Shaping a nanobody against ribosomal protein uL14

The target is eukaryotic uL14, a protein of the large ribosomal subunit. The site is a patch of strands and loops, with hydrophobic side chains flanked by lysines. Every structure and binding effect here comes from a model, and none is an experimental result.

The target sequence: MKRGRAGKMCKLRMAMGLNVCSLMNCADNSGAKNLYIIAVIGIGGRLNKLPKASPGDMVLCSVKKGKPELRKKVLKGVVVRQKKAWRRREGVFVYFEDNAGVIVNDKGEMKGSAIQGPVAKECAELWPKIASCAPAIC

The starting nanobody, 118 residues long: QVKLEESGGGLVQAGGSLRLSCAASGSLSSYLLFGWFRQAPGKEREFVADISTANGITYYADSVKGRFTIYRDNYKNTVYLQMNSLKPEDTAVYYCNAISRRDLEQYWGQGTQVTVSS

Structure prediction before any mutation:
């Protein structure tokens, strides 16, 4: 059962393609080039015990390349794409060419105004503000 | 309460070496990430290096790659920055930074002065 941000969302199980301590591209136009994943934040803001993330997960991250003001602080991001294939309900496997995320505030509102490239459906279903900035949802 | 205490700064000639220490309150496993930042007079604070407590992966600013090494000692609850081949442009106050696992907040030490003479 899936709900919008008004109710408590329950993210469905999927193959997780991003490890804690790995880099992903920053897909927004905030000025960050990449995002380093420090921790995976569970729904409700609690630290996720698993050291992996997938599209739709919120992460605590830092910028390793990009504008100096972004590199000075720890930020929150949401994963929008992963390279690791995962199975969807229809039985098809889906994957993207890269691992990517976008910078958000605590409410899931993007720091940038636009997303470069597609956003995974799983992410868009959880994050309406991200979905509205996506040029494509796959 | 998180407490970070830096030590090891000082005056050194160009080409020399120093090792900075950051002693953390409690176990290093209480933290997600340790980092070193530096601030030269009249400049903004800049990233130097960090290390993840989960798997020990490190990252370095381009200006220090190959010269500086960040590492940890879980027994002593201390993170180190080994600085080799020091240059006058490395002169700065060096700050230890940590991210607490409990509250996901950043914490800073008081800083230690590093001065590299020509």
């Amino acid at each position: 059962m899936k709900r919008g941000r008004a109710g408590k969302m329950c993210k469905l199980r999927m193959a997780m393609g991003l490890n804690v301590c790995s880099l992903m591209n920053c897909a927004d136009n905030s000025g960050a080039k990449n995002l380093y994943i420090i921790a995976v934040i569970g729904i409700g803001g609690r630290l996720n015990k698993l050291p992996k993330a997938s599209p739709g997960d919120m992460v605590l991250c830092s910028v390793k390349k990009g504008k100096p003001e972004l590199r000075k602080k720890v930020l929150k991001g949401v994963v929008v794409r992963q390279k690791k294939a995962w199975r969807r309900r229809e039985g098809v496997f889906v994957y993207f060419e890269d691992n990517a995320g976008v910078i958000v505030n605590d409410k899931g509102e993007m720091k940038g105004s636009a997303i470069q490239g597609p956003v995974a459906k799983e992410c868009a279903e959880l994050w309406p503000k991200i979905a509205s900035c996506a040029p494509a949802i796959c | 309460q998180v407490k970070l205490e830096e030590s090891g700064g000082g005056l050194v000639q160009a080409g020399g070496s120093l090792r900075l220490s950051c002693a953390a309150s409690g176990s290093l496993s209480s933290y997600l990430l340790f980092g070193w930042f530096r601030q030269a007079p009249g400049k903004e604070r800049e990233f130097v290096a960090d290390i993840s407590t989960a798997n020990g992966i490190t990252y370095y600013a381009d200006s220090v790659k190959g010269r500086f090494t960040i590492y940890r000692d879980n027994y002593k609850n201390t993170v180190y920055l080994q600085m080799n081949s020091l240059k006058p442009e490395d002169t700065a106050v060096y700050y230890c930074n940590a991210i607490s696992r409990r509250d996901l907040e950043q914490y800073w030490g008081q800083g230690t002065q590093v001065t590299v003479s020509s």

Numbering runs sequentially along each chain, without an antibody scheme. At the start, the binder's CDR1 loop meets target Ile38, CDR2 meets Cys21, Tyr36 and Lys64, and CDR3 reaches Ile41, Leu47, Leu60 and Val74. Framework Glu44 pairs with target Lys72. Each candidate changes the binder and is compared with the baseline, the best design so far.

What does Ser52His do in CDR2? Prediction: the effect is large and positive. Serine only grazes target Cys21 and Tyr36, whereas histidine rests against Val20, Cys21 and Ile38 and hydrogen-bonds to the Ile38 backbone. A ring with polar nitrogens probably suits a spot that offers both hydrophobic surface and exposed backbone. Binder Gln106 also gains a hydrogen bond to the target's Lys72 backbone. This becomes the baseline.

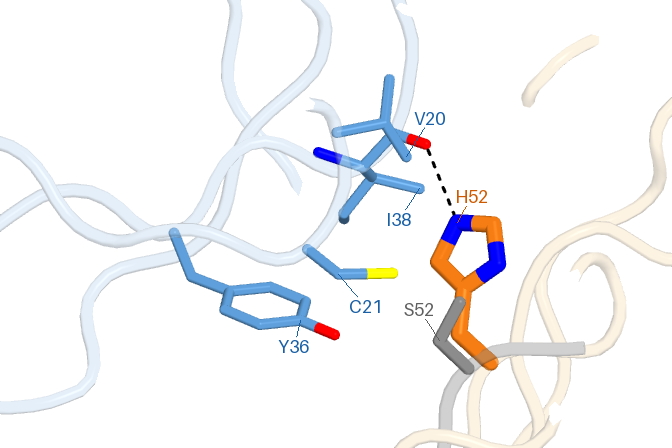
Ser52His near Val20, Cys21, Tyr36 and Ile38, with the old side chain gray, the new one orange and target residues blue. The close-ups each come from a single predicted structure, whose polar contacts are dashed; the description keeps to bonds found in a majority of the models.

How does Asn55Ala/Leu104Tyr fare, across CDR2 and CDR3? Prediction: a positive effect. Asn55 only brushes target Cys21, while alanine settles against Leu50. Tyr104 keeps the leucine's contact with target Leu60 and trades Leu47 for Ile41, and binder Tyr59 picks up target Tyr36. Both new side chains plausibly suit their nonpolar neighbors, though neither can be credited alone. Both join His52 in the baseline.

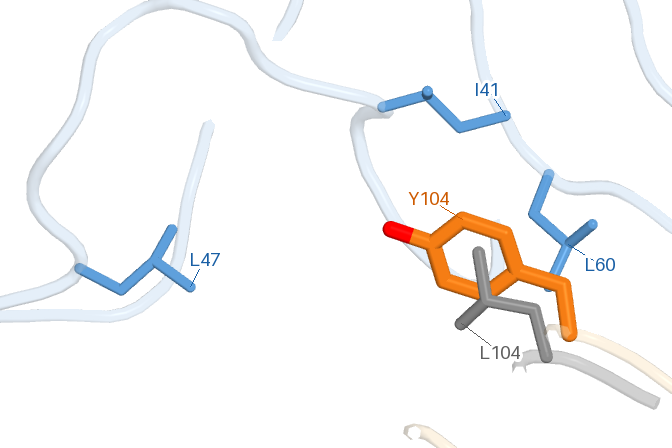
Leu104Tyr with target Ile41, Leu47 and Leu60.

What about Ala54Arg/Ile99Val, in the same two loops? Prediction: the effect is about neutral. Ala54 hardly reaches target Leu50, but arginine lies against it and hydrogen-bonds to the backbone of Arg46, Leu47 and Lys49. Val99 touches target Val74 as isoleucine does, and binder Gln106 adds contacts with Lys73 and the Val74 backbone. The cost of ordering a flexible cation beside a basic stretch may offset the new bonds, or the two changes may cancel. The baseline stays.

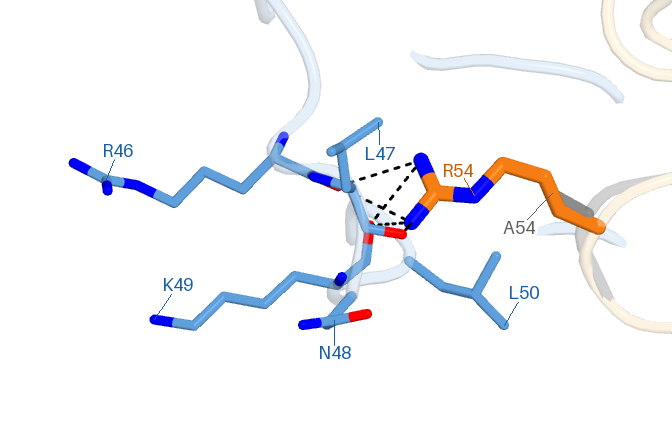
Ala54Arg with target Arg46, Leu47, Asn48, Lys49 and Leu50.

How does CDR1 respond to Leu33Phe? Prediction: the effect is strongly negative. Phenylalanine keeps the leucine's contact with target Ile38 and adds Cys21 and Tyr36. However, binder His52 loses both its packing and its hydrogen bond at Ile38, and Leu32 loses target Ala39. New contacts from His52 to Leu50 and from Ile99 to Ile38 do not compensate. The ring seems to crowd its neighbors out of place, and Leu33 is retained.

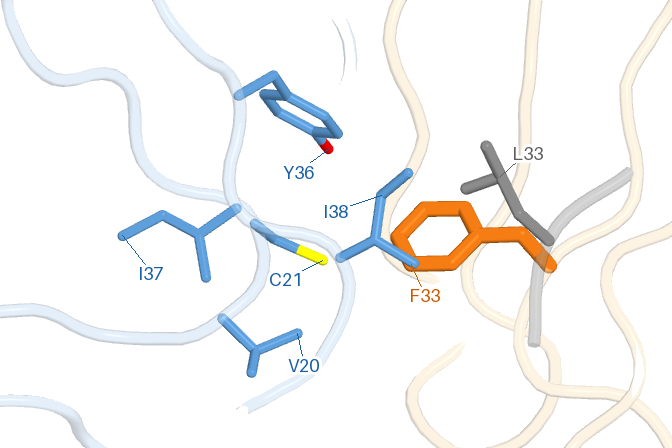
Leu33Phe with target Val20, Cys21, Tyr36, Ile37 and Ile38.

What happens with His52Ala/Tyr104Ala? Prediction: a large negative effect. The model finds no reliable placement for the binder. In the baseline, His52 covers target Val20, Cys21 and Ile38, and Tyr104 covers Ile41 and Leu60. Methyl groups are probably too short to span those surfaces, though the pair does not show which loss matters more. Neither change is kept.

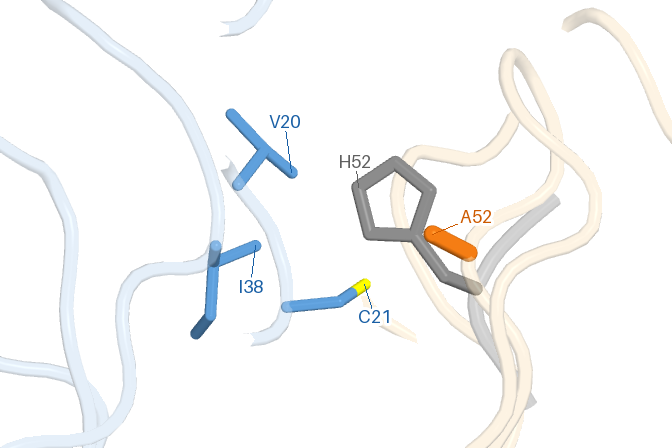
His52Ala with target Val20, Cys21 and Ile38.

Where does Gln106Ala, in CDR3, leave the design? Prediction: the effect is negative. Glutamine hydrogen-bonds to the target's Lys72 backbone and leans on Val74, while alanine only skims Val74. The salt bridge from binder Glu44 to Lys72 also disappears, suggesting that the glutamine steadies this edge of the interface. Gln106 stays.

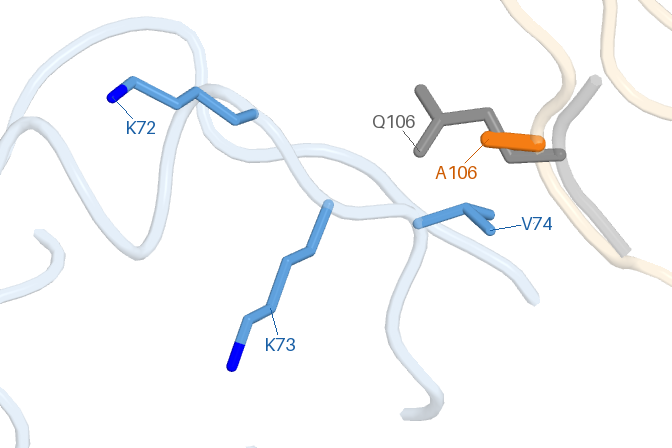
Gln106Ala with target Lys72, Lys73 and Val74.

What follows from Ile99Met? Prediction: this CDR3 change has a strongly negative effect. Isoleucine sits against target Val74, but with methionine the binding arrangement becomes uncertain. Since the earlier valine keeps that contact, the position may prefer a compact, beta-branched side chain to a long, flexible one. The baseline keeps Ile99.

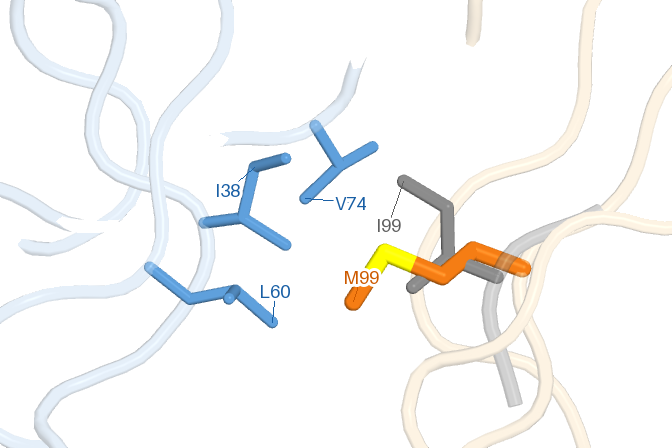
Ile99Met with target Ile38, Leu60 and Val74.

How does Leu33Arg/Tyr104Ile compare? Prediction: the effect is negative, by a wide margin. No dependable complex emerges. Arginine brings a charge to where Leu33 meets hydrophobic target Ile38, and isoleucine removes the ring lying over Ile41 and Leu60. Either could be responsible, and both are dropped.

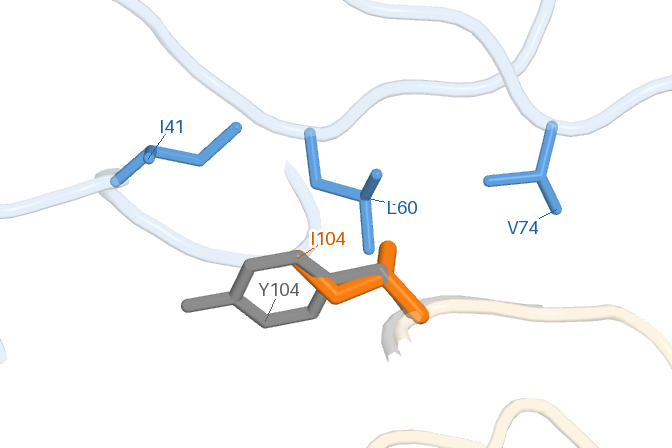
Tyr104Ile, laid onto the earlier design's pose, with target Ile41, Leu60 and Val74.

And Asp50Tyr/Tyr104Trp? Prediction: a strongly negative effect. The binder again lacks a trustworthy position. Tyrosine cannot reproduce the salt bridge from CDR2 Asp50 to target Lys64, and tryptophan may be too bulky for the space by Ile41 and Leu60. The two explanations cannot be separated here, and the baseline holds.

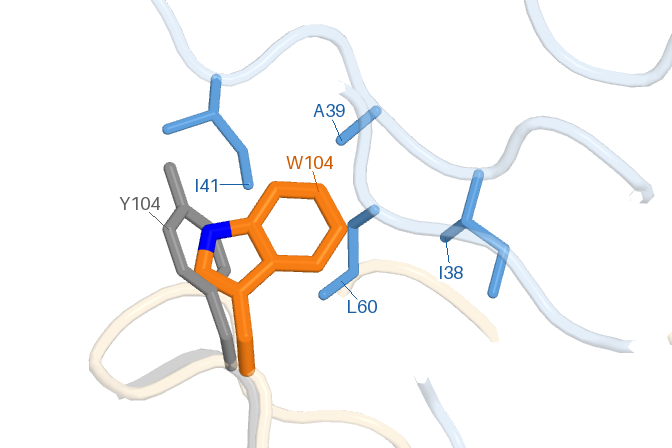
Tyr104Trp, laid onto the earlier design's pose, with target Ile38, Ala39, Ile41 and Leu60.

What comes of Tyr59His/Tyr104Trp? Prediction: the pair has a large negative effect. The model cannot settle on how the chains meet. Tyr59, in CDR2, normally spans target Leu23, Tyr36 and Lys64, which a smaller, more polar histidine may cover poorly. Trp104 is shared with the previous candidate, making it suspect, but it is not tested alone. Both tyrosines remain.

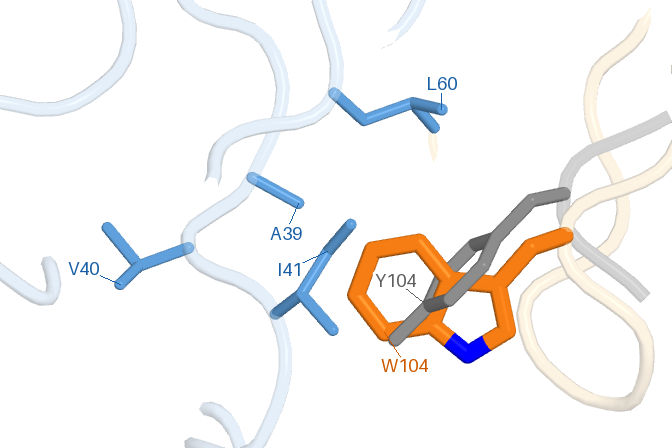
Tyr104Trp with target Ala39, Val40, Ile41 and Leu60.

What is the effect of His52Ala/Ala55Gly within CDR2? Prediction: strongly negative. Ala52 keeps just a faint touch on target Cys21, giving up Val20, Ile38 and the backbone hydrogen bond. Gly55 loses Leu50 and finds no stable partner. The loop probably retains too little surface against the target, and glycine may loosen it further. The baseline is unchanged.

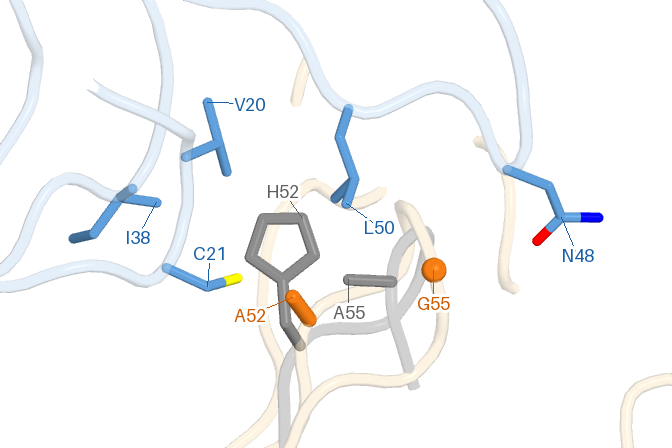
His52Ala/Ala55Gly with target Val20, Cys21, Ile38, Asn48 and Leu50.

How does Leu33His/Tyr104Met perform? Prediction: the negative effect is large. His33 still meets target Ile38, but binder Leu32 and His52 both lose their packing there, and Leu32 also leaves Ala39. Met104 loses target Ile41 and scarcely reaches Leu60. The disturbance resembles that of Phe33, hinting that rings fit poorly at 33, although methionine may share the blame. Neither is carried forward.

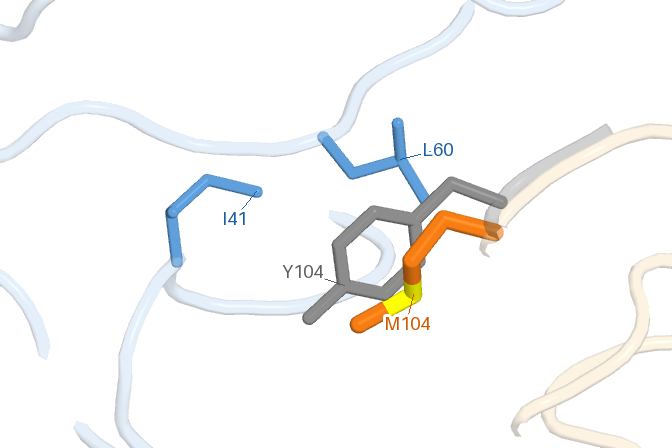
Tyr104Met with target Ile41 and Leu60.

What does Asp50Asn do? Prediction: its effect is large and negative. The model no longer places the binder with confidence. Asparagine is nearly the size of aspartate but uncharged, so it cannot form the salt bridge with target Lys64. That points to the charge as the important feature, consistent with the Tyr50 candidate. Asp50 stays.

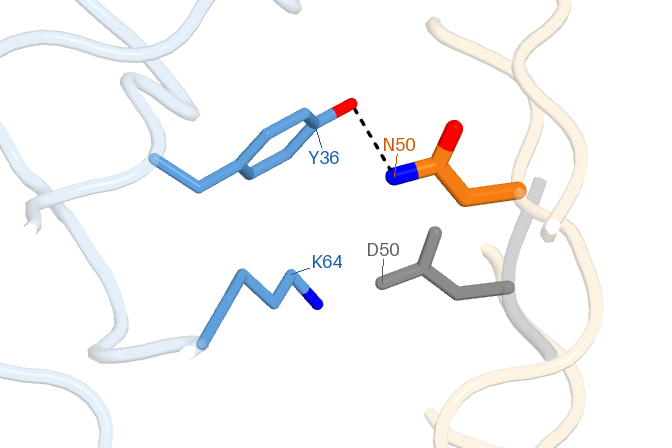
Asp50Asn with target Tyr36 and Lys64.

How about Ala55Val? Prediction: essentially no effect. Valine contacts target Leu50 just as alanine does. There appears to be room for a slightly larger nonpolar group, but little to gain from it, so the baseline keeps alanine.

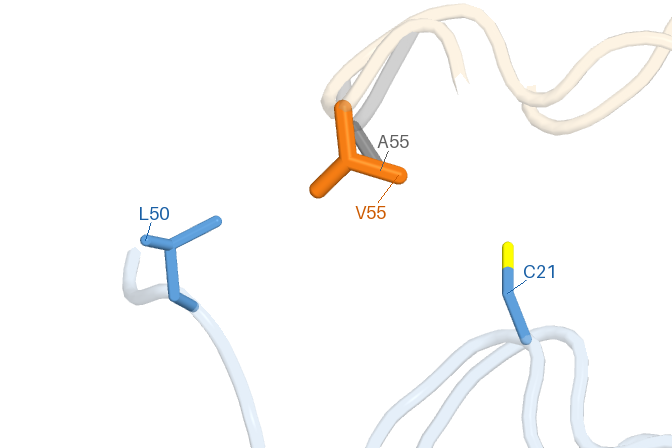
Ala55Val with target Cys21 and Leu50.

What results from Tyr59Ala? Prediction: the effect is strongly negative. Alanine loses target Leu23 and Tyr36 and makes only glancing contact with Lys64. The tyrosine ring probably supplies a broad face for these side chains, including the hydrocarbon stem of the lysine that pairs with binder Asp50. Tyr59 is retained.

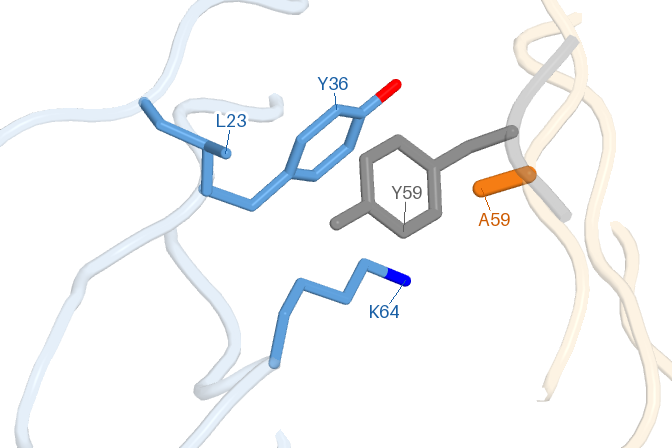
Tyr59Ala with target Leu23, Tyr36 and Lys64.

Where does Gln106Glu land? Prediction: a large negative effect. Glutamate still touches target Val74, and binder Glu44 gains packing against Lys72, but the hydrogen bond to the Lys72 backbone is gone. A likely reason is that glutamine's amide can donate to a backbone carbonyl, while a carboxylate cannot. The contacts do not explain why the loss exceeds alanine's. The baseline stands.

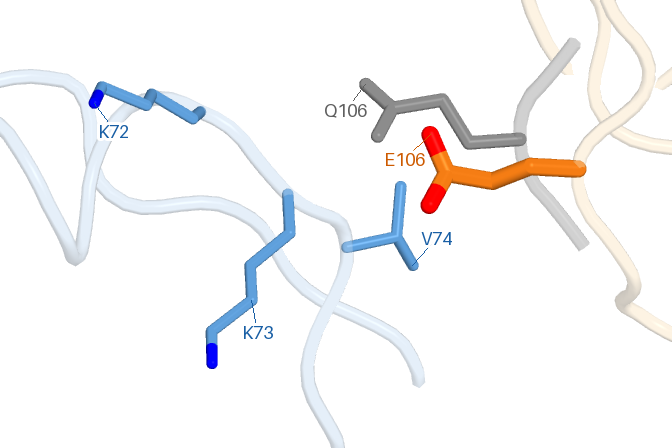
Gln106Glu with target Lys72, Lys73 and Val74.

What do Leu32Tyr/His52Tyr, in CDR1 and CDR2, bring? Prediction: the effect is negative. Tyr32 keeps target Ile38 and Ala39 and adds Leu60. Tyr52 preserves the histidine's contacts, hydrogen bond included, and adds Leu50. Binder Tyr59 loses target Tyr36, so the bigger rings may shift the fit, but the contacts give no clear cause. Neither change is adopted.

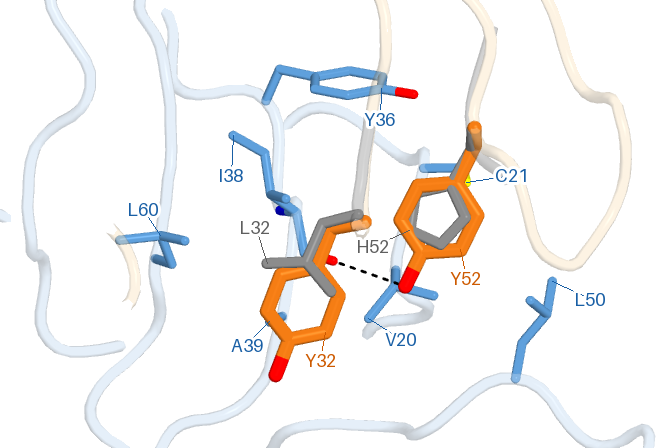
Leu32Tyr/His52Tyr with target Val20, Cys21, Tyr36, Ile38, Ala39, Leu50 and Leu60.

The best design overall is Ser52His/Asn55Ala/Leu104Tyr. Its predicted effect relative to the start is large and positive, and its interface is modelled with confidence.

The final sequence: QVKLEESGGGLVQAGGSLRLSCAASGSLSSYLLFGWFRQAPGKEREFVADIHTAAGITYYADSVKGRFTIYRDNYKNTVYLQMNSLKPEDTAVYYCNAISRRDYEQYWGQGTQVTVSS

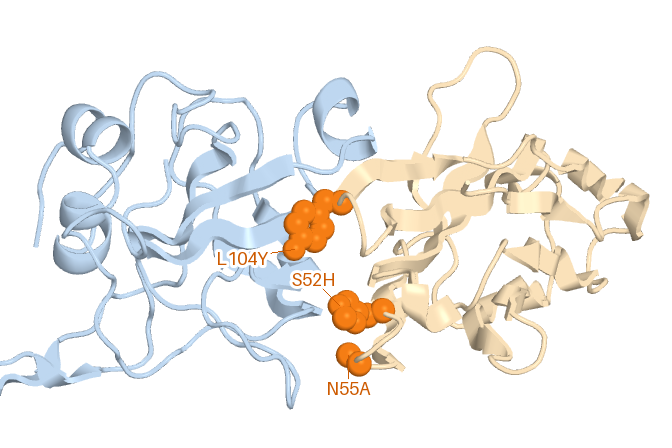
The final complex, with the target pale blue, the binder pale orange and the side chains that differ from the start as orange spheres.

The predictions favor a binder that fits closely around target Ile38. That means leucines at binder positions 32 and 33, and at 52 a histidine that covers Val20 and Cys21 while bonding to the Ile38 backbone. Around target Lys64, they favor a negative charge at 50 and a tyrosine ring at 59. Near Lys72 and Val74, they favor a hydrogen-bond-donating glutamine at 106 and a branched hydrophobic residue at 99, with Glu44 pairing with the lysine. Tyrosine at 104 appears to suit Ile41 and Leu60, though it is never changed in isolation. Alanine or valine serves at 55, facing Leu50.

The predictions argue against neutralizing Asp50, trimming the rings at 52 and 59, or placing phenylalanine at 33, methionine at 99 or glutamate at 106. On this target, added contacts seem to improve modelled binding only when the existing ones stay in place, and even then not always.